The binder covers a largely hydrophobic surface of CXXS1, a thioredoxin-like protein from a flowering plant, where a helix meets several loops and the edge of a strand. The binder is a nanobody, and residues are numbered sequentially along each chain rather than by an antibody scheme.

Target sequence: MARVVKIDSAESWNFYVSQAKNQNCPIVAHFTALWCIPSVFMNSFFEELAFNYKDALFLIVDVDEVKEVASQLEVKAMPTFLFLKDGNAMDKLVGANPDEIKKRVDGFVQSSRVVHIA

Starting nanobody: QVQLVESGGGLVQAGGSLRLSCTASGRTISTYDMAWFRQAPGKERDRVSAILGRYGRTWYHDSVKGRFTISRDNAKNTVYLQMNSLKPEDTAVYYCAAQSDRGYSSRDDKIYWGQGTQVTVSS

Structure prediction before any mutation:
Amino acid sequence: MARVVKIDSAESWNFYVSQAKNQNCPIVAHFTALWCIPSVFMNSFFEELAFNYKDALFLIVDVDEVKEVASQLEVKAMPTFLFLKDGNAMDKLVGANPDEIKKRVDGFVQSSRVVHIA
Amino acid sequence: QVQLVESGGGLVQAGGSLRLSCTASGRTISTYDMAWFRQAPGKERDRVSAILGRYGRTWYHDSVKGRFTISRDNAKNTVYLQMNSLKPEDTAVYYCAAQSDRGYSSRDDKIYWGQGTQVTVSS
Repeated sequence: MARVVKIDSAESWNFYVSQAKNQNCPIVAHFTALWCIPSVFMNSFFEELAFNYKDALFLIVDVDEVKEVASQLEVKAMPTFLFLKDGNAMDKLVGANPDEIKKRVDGFVQSSRVVHIA
Repeated sequence: QVQLVESGGGLVQAGGSLRLSCTASGRTISTYDMAWFRQAPGKERDRVSAILGRYGRTWYHDSVKGRFTISRDNAKNTVYLQMNSLKPEDTAVYYCAAQSDRGYSSRDDKIYWGQGTQVTVSS
């Protein structure tokens, strides 16, 4: 069962961002490319994160398949991880460092839950 | 310009072991992202293992985890794949790949591929 949503168009990107906004659901987006070894190997790790952090929406974007999204967000290096809340990019992490990525995901998801209390 | 030469493939019985080598020339690979891929007959090339950047963080496909070990010998400019408890399903051409050492890449950062080495595991 896939917990990571692969974005196949600018329209599907917009759909999932809007849907997550309506549900107060944070997004973690992984921008990847076939010409980038570390990003290709991070796909399995990203699926693991999605399994462990079920209260966030995990999206994967191949920058060559969906050029419009990467261009609009000025994503030029892979892997890039974007952290979105309410349609806004809140944080950006470039590079294949699993420990740093997990730390950022955990902090991002935790901060979203604290907002619900207030 | 990095040139990669794989060696160590061959025919082995199920349960056996092989060590693949990938020796680089042209540039020192001590800080590069290095990976092994494999392609079985009639299938697409798939990820096997990687040793990433100067920190040497390793990754393994679930199907080989616990059986395969990737390592790097910087003095010999060589990456190894130790393959233990081999299964017929491991039969494939194994390819070594190398890329830039920044932990990230842009489109201008080419992947360098070896020519591959055949591994055949018989029952």

All structures and binding changes here are computed predictions, not measurements. Each candidate mutates the running best, initially the starting nanobody, and is compared with it.

## Candidate 1: position 109

What does Asp109Ile do in the binder's CDR3? It is predicted to weaken binding. Asp109 only grazes the target's Trp35, and the mutant has no reliable pose, so the contacts leave the loss unexplained.

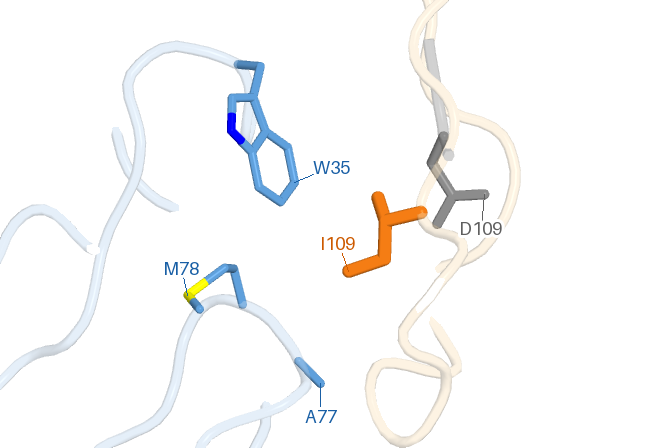
Asp109Ile near target Trp35, Ala77 and Met78, with the old side chain gray, the new one orange and target residues blue. In every panel, a dashed line is a polar contact in that particular model; the text counts only contacts that most of the models share.

## Candidate 2: position 107

How does Arg107Leu, also in CDR3, fare? It ranks lower. Arg107 lies against the target's Trp35 and forms a salt bridge with its Asp64. Leucine cannot pair with that charge, a plausible cause, though the model cannot place this candidate with confidence.

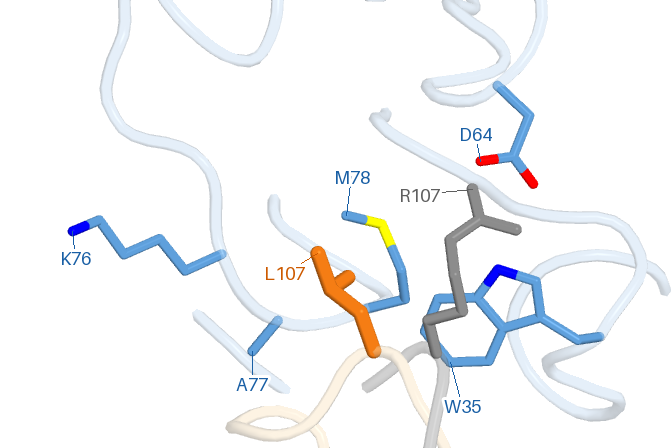
Arg107Leu with target Trp35, Asp64 and Met78.

## Candidate 3: position 59

What follows from Trp59Lys in CDR2? Predicted binding is sharply reduced. Trp59 rests on Phe41 and Ser44 of the target helix, and a flexible, charged lysine is probably a poor substitute for its broad ring. No dependable pose emerges to check this.

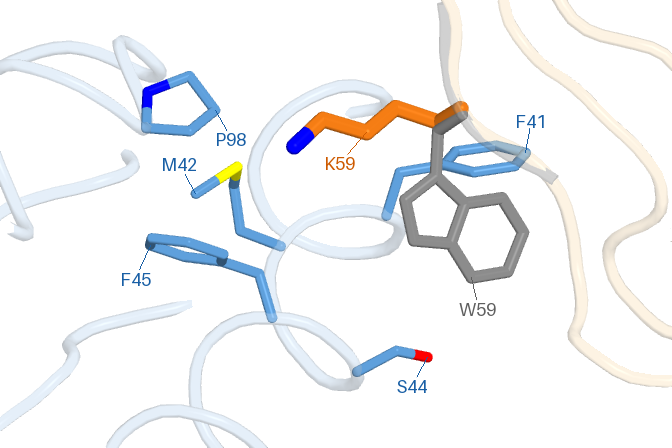
Trp59Lys, laid onto the earlier design's pose, with target Phe41, Ser44 and Phe45.

## Candidate 4: position 111

How does CDR3 respond to Ile111Trp? The candidate ranks far lower. Ile111 fits against the target's Trp35 and Ile37, where tryptophan may be too bulky, although the mutant's pose is too uncertain to show it.

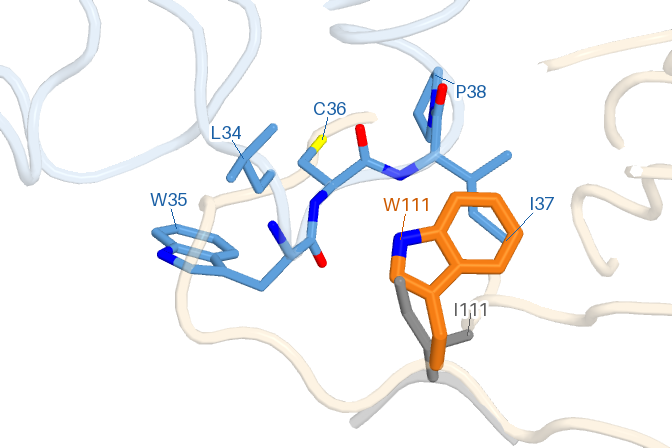
Ile111Trp, laid onto the earlier design's pose, with target Trp35 and Ile37.

## Candidate 5: position 105

What is the effect of Ser105Ala in CDR3? It is predicted to strengthen binding and becomes the running best. Both residues touch the target's Trp35 and Cys36 and make a backbone-to-backbone hydrogen bond with Met78. The serine hydroxyl appears dispensable, but these unchanged contacts do not explain the gain.

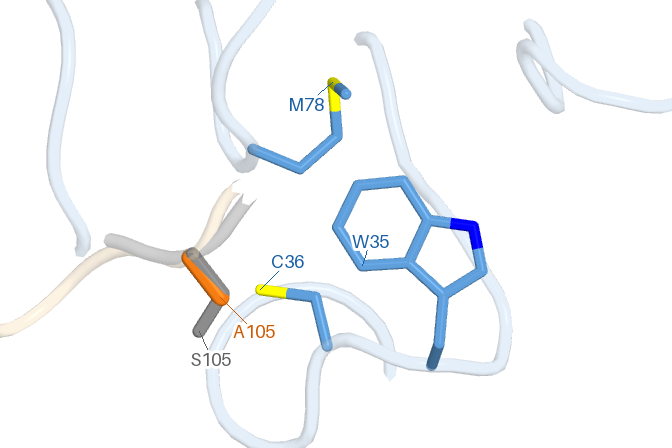
Ser105Ala with target Trp35, Cys36 and Met78.

## Candidate 6: positions 105 and 106

What happens when Ala105His and Ser106Thr come together in CDR3? Predicted binding is improved, and both are carried forward. His105 keeps the target's Cys36 and the backbone bond to Met78 while trading Trp35 for Pro38. Ser106 merely brushes the target's Trp35 and Lys76, whereas Thr106, with its extra methyl group, settles against Ala77. Closer packing may help, but neither mutation can be credited alone.

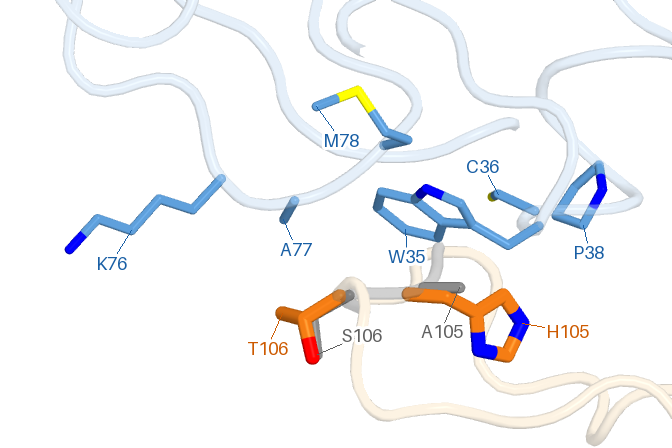
Ala105His and Ser106Thr with target Trp35, Cys36, Pro38, Ala77 and Met78.

## Candidate 7: positions 33 and 107

Where does Asp33Leu in CDR1, paired with Arg107Glu, rank? It falls below the running best. Leu33 packs against the target's Ile37 and Pro38, which the aspartate hardly reaches. Glu107 still touches Trp35 but replaces the salt bridge with a like charge beside the target's Asp64. Repulsion may outweigh any added packing, though the two effects are not separated.

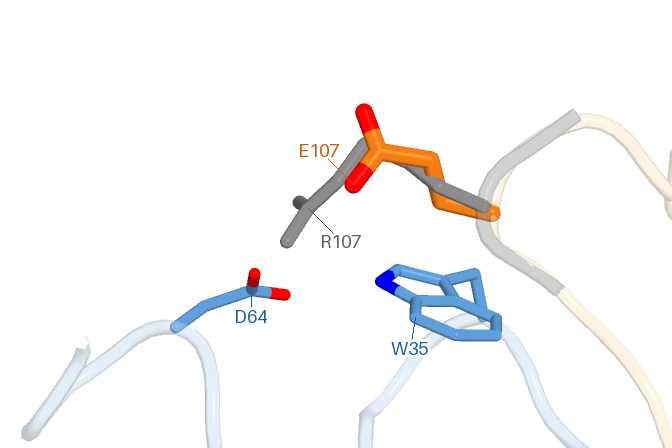
Arg107Glu with target Trp35 and Asp64.

## Candidate 8: positions 33 and 104

What do Asp33Glu and the CDR3 mutation Tyr104Arg do together? They are predicted to weaken binding greatly. The longer Glu33 reaches the target's Pro38, and Arg104 contacts its Val94 as the tyrosine does. Both bring charged side chains against nonpolar residues, so either could be responsible.

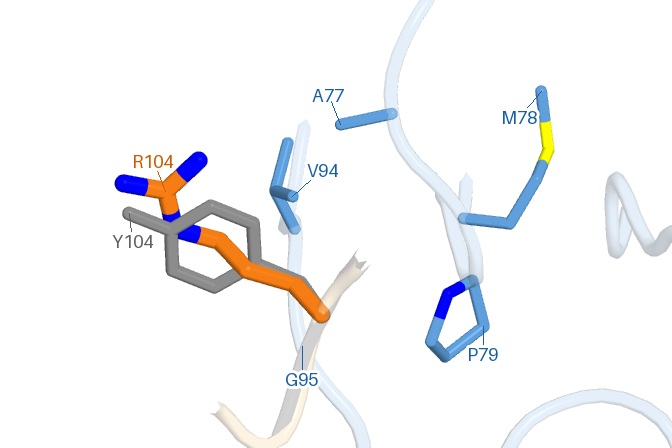
Tyr104Arg with target Ala77, Met78 and Val94.

## Candidate 9: position 50

How does Ala50Leu in CDR2 compare? It ranks much lower. Leucine, like alanine, meets the target's Phe41, but neighboring contacts shift. The binder's Ala35 loses the target's Ile37, while its Asp33 and Leu52 gain Pro38 and its Tyr104 gains Ala77. This suggests that extra bulk beside Phe41 disturbs a close fit.

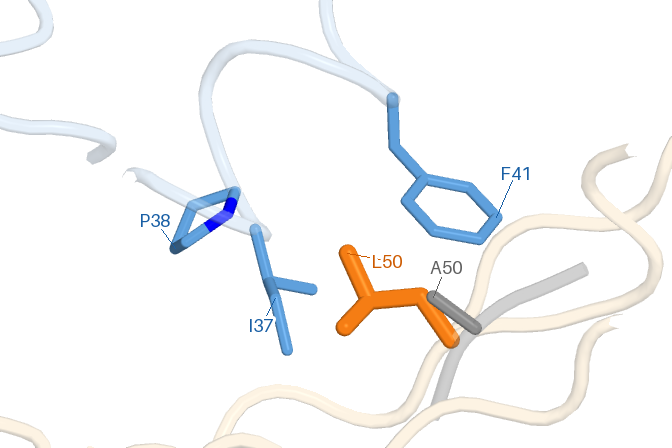
Ala50Leu with target Ile37, Pro38 and Phe41.

## Candidate 10: position 53

What comes of Gly53Thr in CDR2? The candidate ranks higher and becomes the running best. Neither residue holds a steady contact with the target, but the binder's nearby Tyr55 now lies against the target's Ala96, Asn97 and Pro98. Threonine restricts the backbone more than glycine and may favor a loop shape that presents this ring.

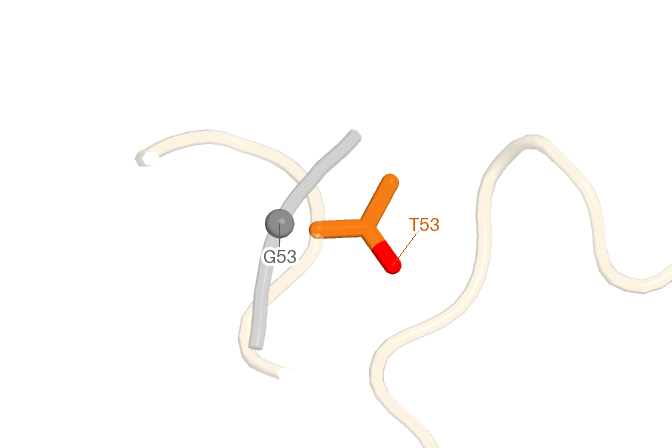
Gly53Thr, with no target residue close enough to be drawn.

## Candidate 11: position 99

What does Gln99Ile change in CDR3? Predicted binding drops steeply. Gln99 packs against the target's Ile37 and hydrogen-bonds to the backbone of Trp35 and Ile37. Isoleucine keeps the packing but has no polar group, so the lost bonds are the likely cause. Even a hydrophobic surface exposes backbone atoms that need partners.

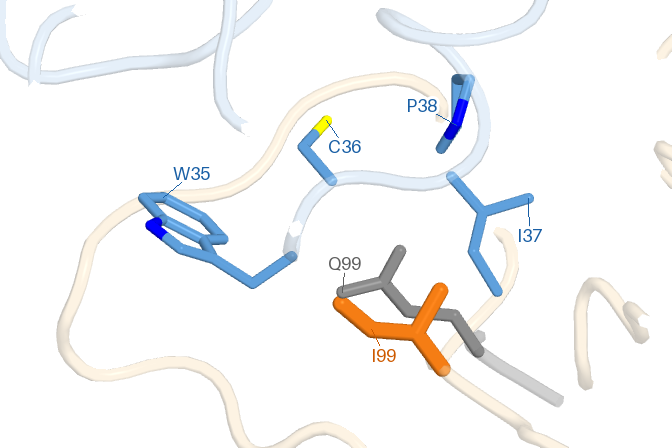
Gln99Ile with target Trp35, Cys36 and Ile37.

## Candidate 12: position 104

How does Tyr104Gly perform? It is predicted to weaken binding. The tyrosine covers Val94 on the target's strand, which glycine scarcely touches. The binder's Gly103 also switches its backbone bond from target Ala96 to Gly95, and Thr106 leaves Ala77, so the ring may help hold CDR3 in place. A salt bridge gained between binder Arg57 and target Asp99 does not appear to compensate.

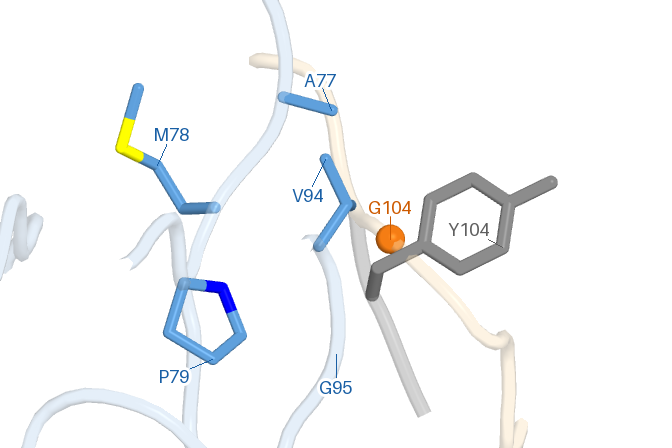
Tyr104Gly with target Ala77, Met78, Val94 and Gly95.

## Candidate 13: positions 50 and 100

What if Ala50Leu is combined with Ser100Gln in CDR3? The pair ranks lower. Leu50 again meets the target's Phe41 while the binder's Ala35 loses Ile37, consistent with crowding. Neither residue at position 100 makes a lasting target contact. The drop is smaller than for Ala50Leu alone, but the running best has since changed, so Gln100 cannot be credited.

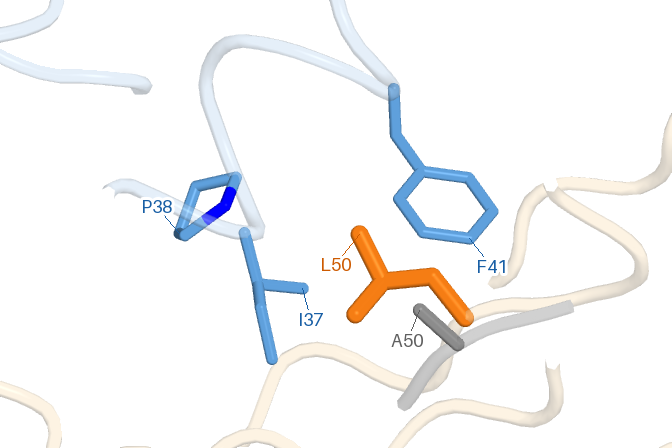
Ala50Leu with target Ile37, Pro38 and Phe41.

## Candidate 14: position 107

What results from Arg107Ile? Predicted binding is reduced. Isoleucine preserves the contact with the target's Trp35 but gives up the salt bridge to Asp64, even as the binder's Leu52 gains Phe41. Together with the leucine and glutamate candidates, this suggests that the positive charge matters.

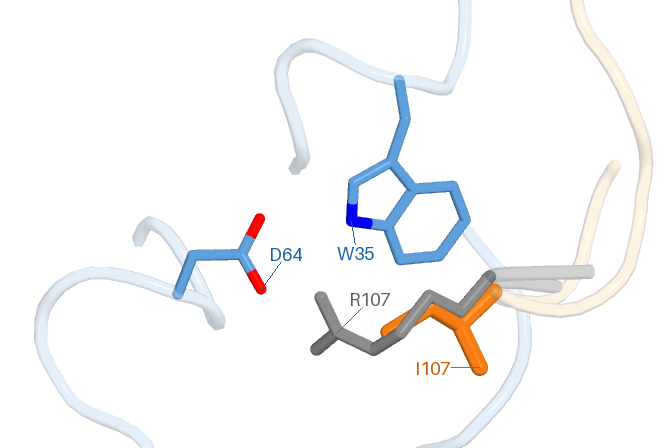
Arg107Ile with target Trp35 and Asp64.

## Candidate 15: positions 97 and 106

How do Ala97Phe and Thr106Ser, both in CDR3, turn out? They rank far lower. Phe97 presses on the target's Trp35 and Ile37, where alanine only skims Ile37, and Ser106 loosens the contact with Ala77. Despite some new contacts elsewhere, the binder's Ala35 and Phe37 lose the target's Phe41, and Arg47 loses its bond to the Val40 backbone. The large ring may displace the helix from its seat, but the serine could also contribute.

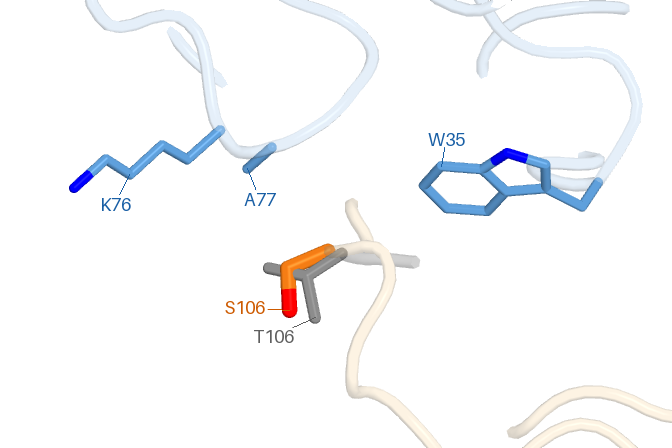
Thr106Ser with target Trp35, Lys76 and Ala77.

## What the target favors

Candidate 10 is the best overall, carrying Gly53Thr, Ser105His and Ser106Thr. It ranks far above the starting nanobody, with a confidently predicted interface.

Final nanobody: QVQLVESGGGLVQAGGSLRLSCTASGRTISTYDMAWFRQAPGKERDRVSAILTRYGRTWYHDSVKGRFTISRDNAKNTVYLQMNSLKPEDTAVYYCAAQSDRGYHTRDDKIYWGQGTQVTVSS

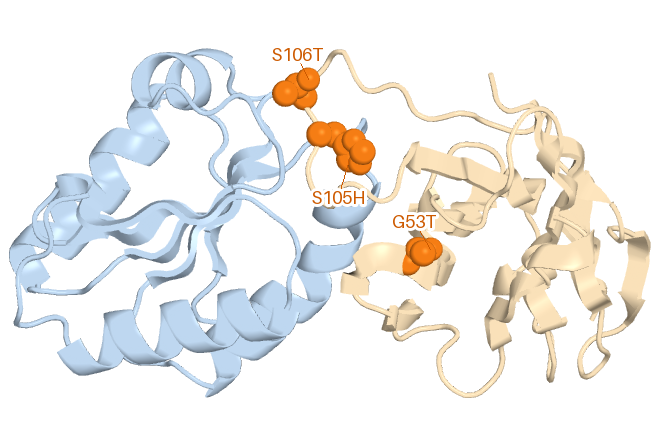
The final complex, with the target pale blue, the binder pale orange and side chains that differ from the start as orange spheres.

Around the target's Phe41, the predictions favor small residues at binder positions 35 and 50, alongside the aromatic Phe37 and Trp59, with Arg47 bonding to the target's Val40 backbone. At the target's Trp35 and Ile37, they favor the moderate bulk of Ile111 and the hydrogen-bonding amide of Gln99. Arg107 supplies a positive partner for the target's Asp64.

Along the remaining surface, the favored design pairs binder Tyr104 with target Val94, His105 with Cys36 and Pro38, and Thr106 with Ala77, while the backbones of Gly103 and His105 bond to Ala96 and Met78. Threonine at position 53 appears to help indirectly, bringing Tyr55 onto the target loop around Asn97.

The predictions disfavor added bulk at binder positions 50 and 111, and possibly 97, as well as losing the rings at 59 and 104, the amide at 99 or the positive charge at 107. Isoleucine in place of Asp109 is also disfavored. Hydrophobic side chains seem to suit this target where they fit the available space and leave its polar partners satisfied.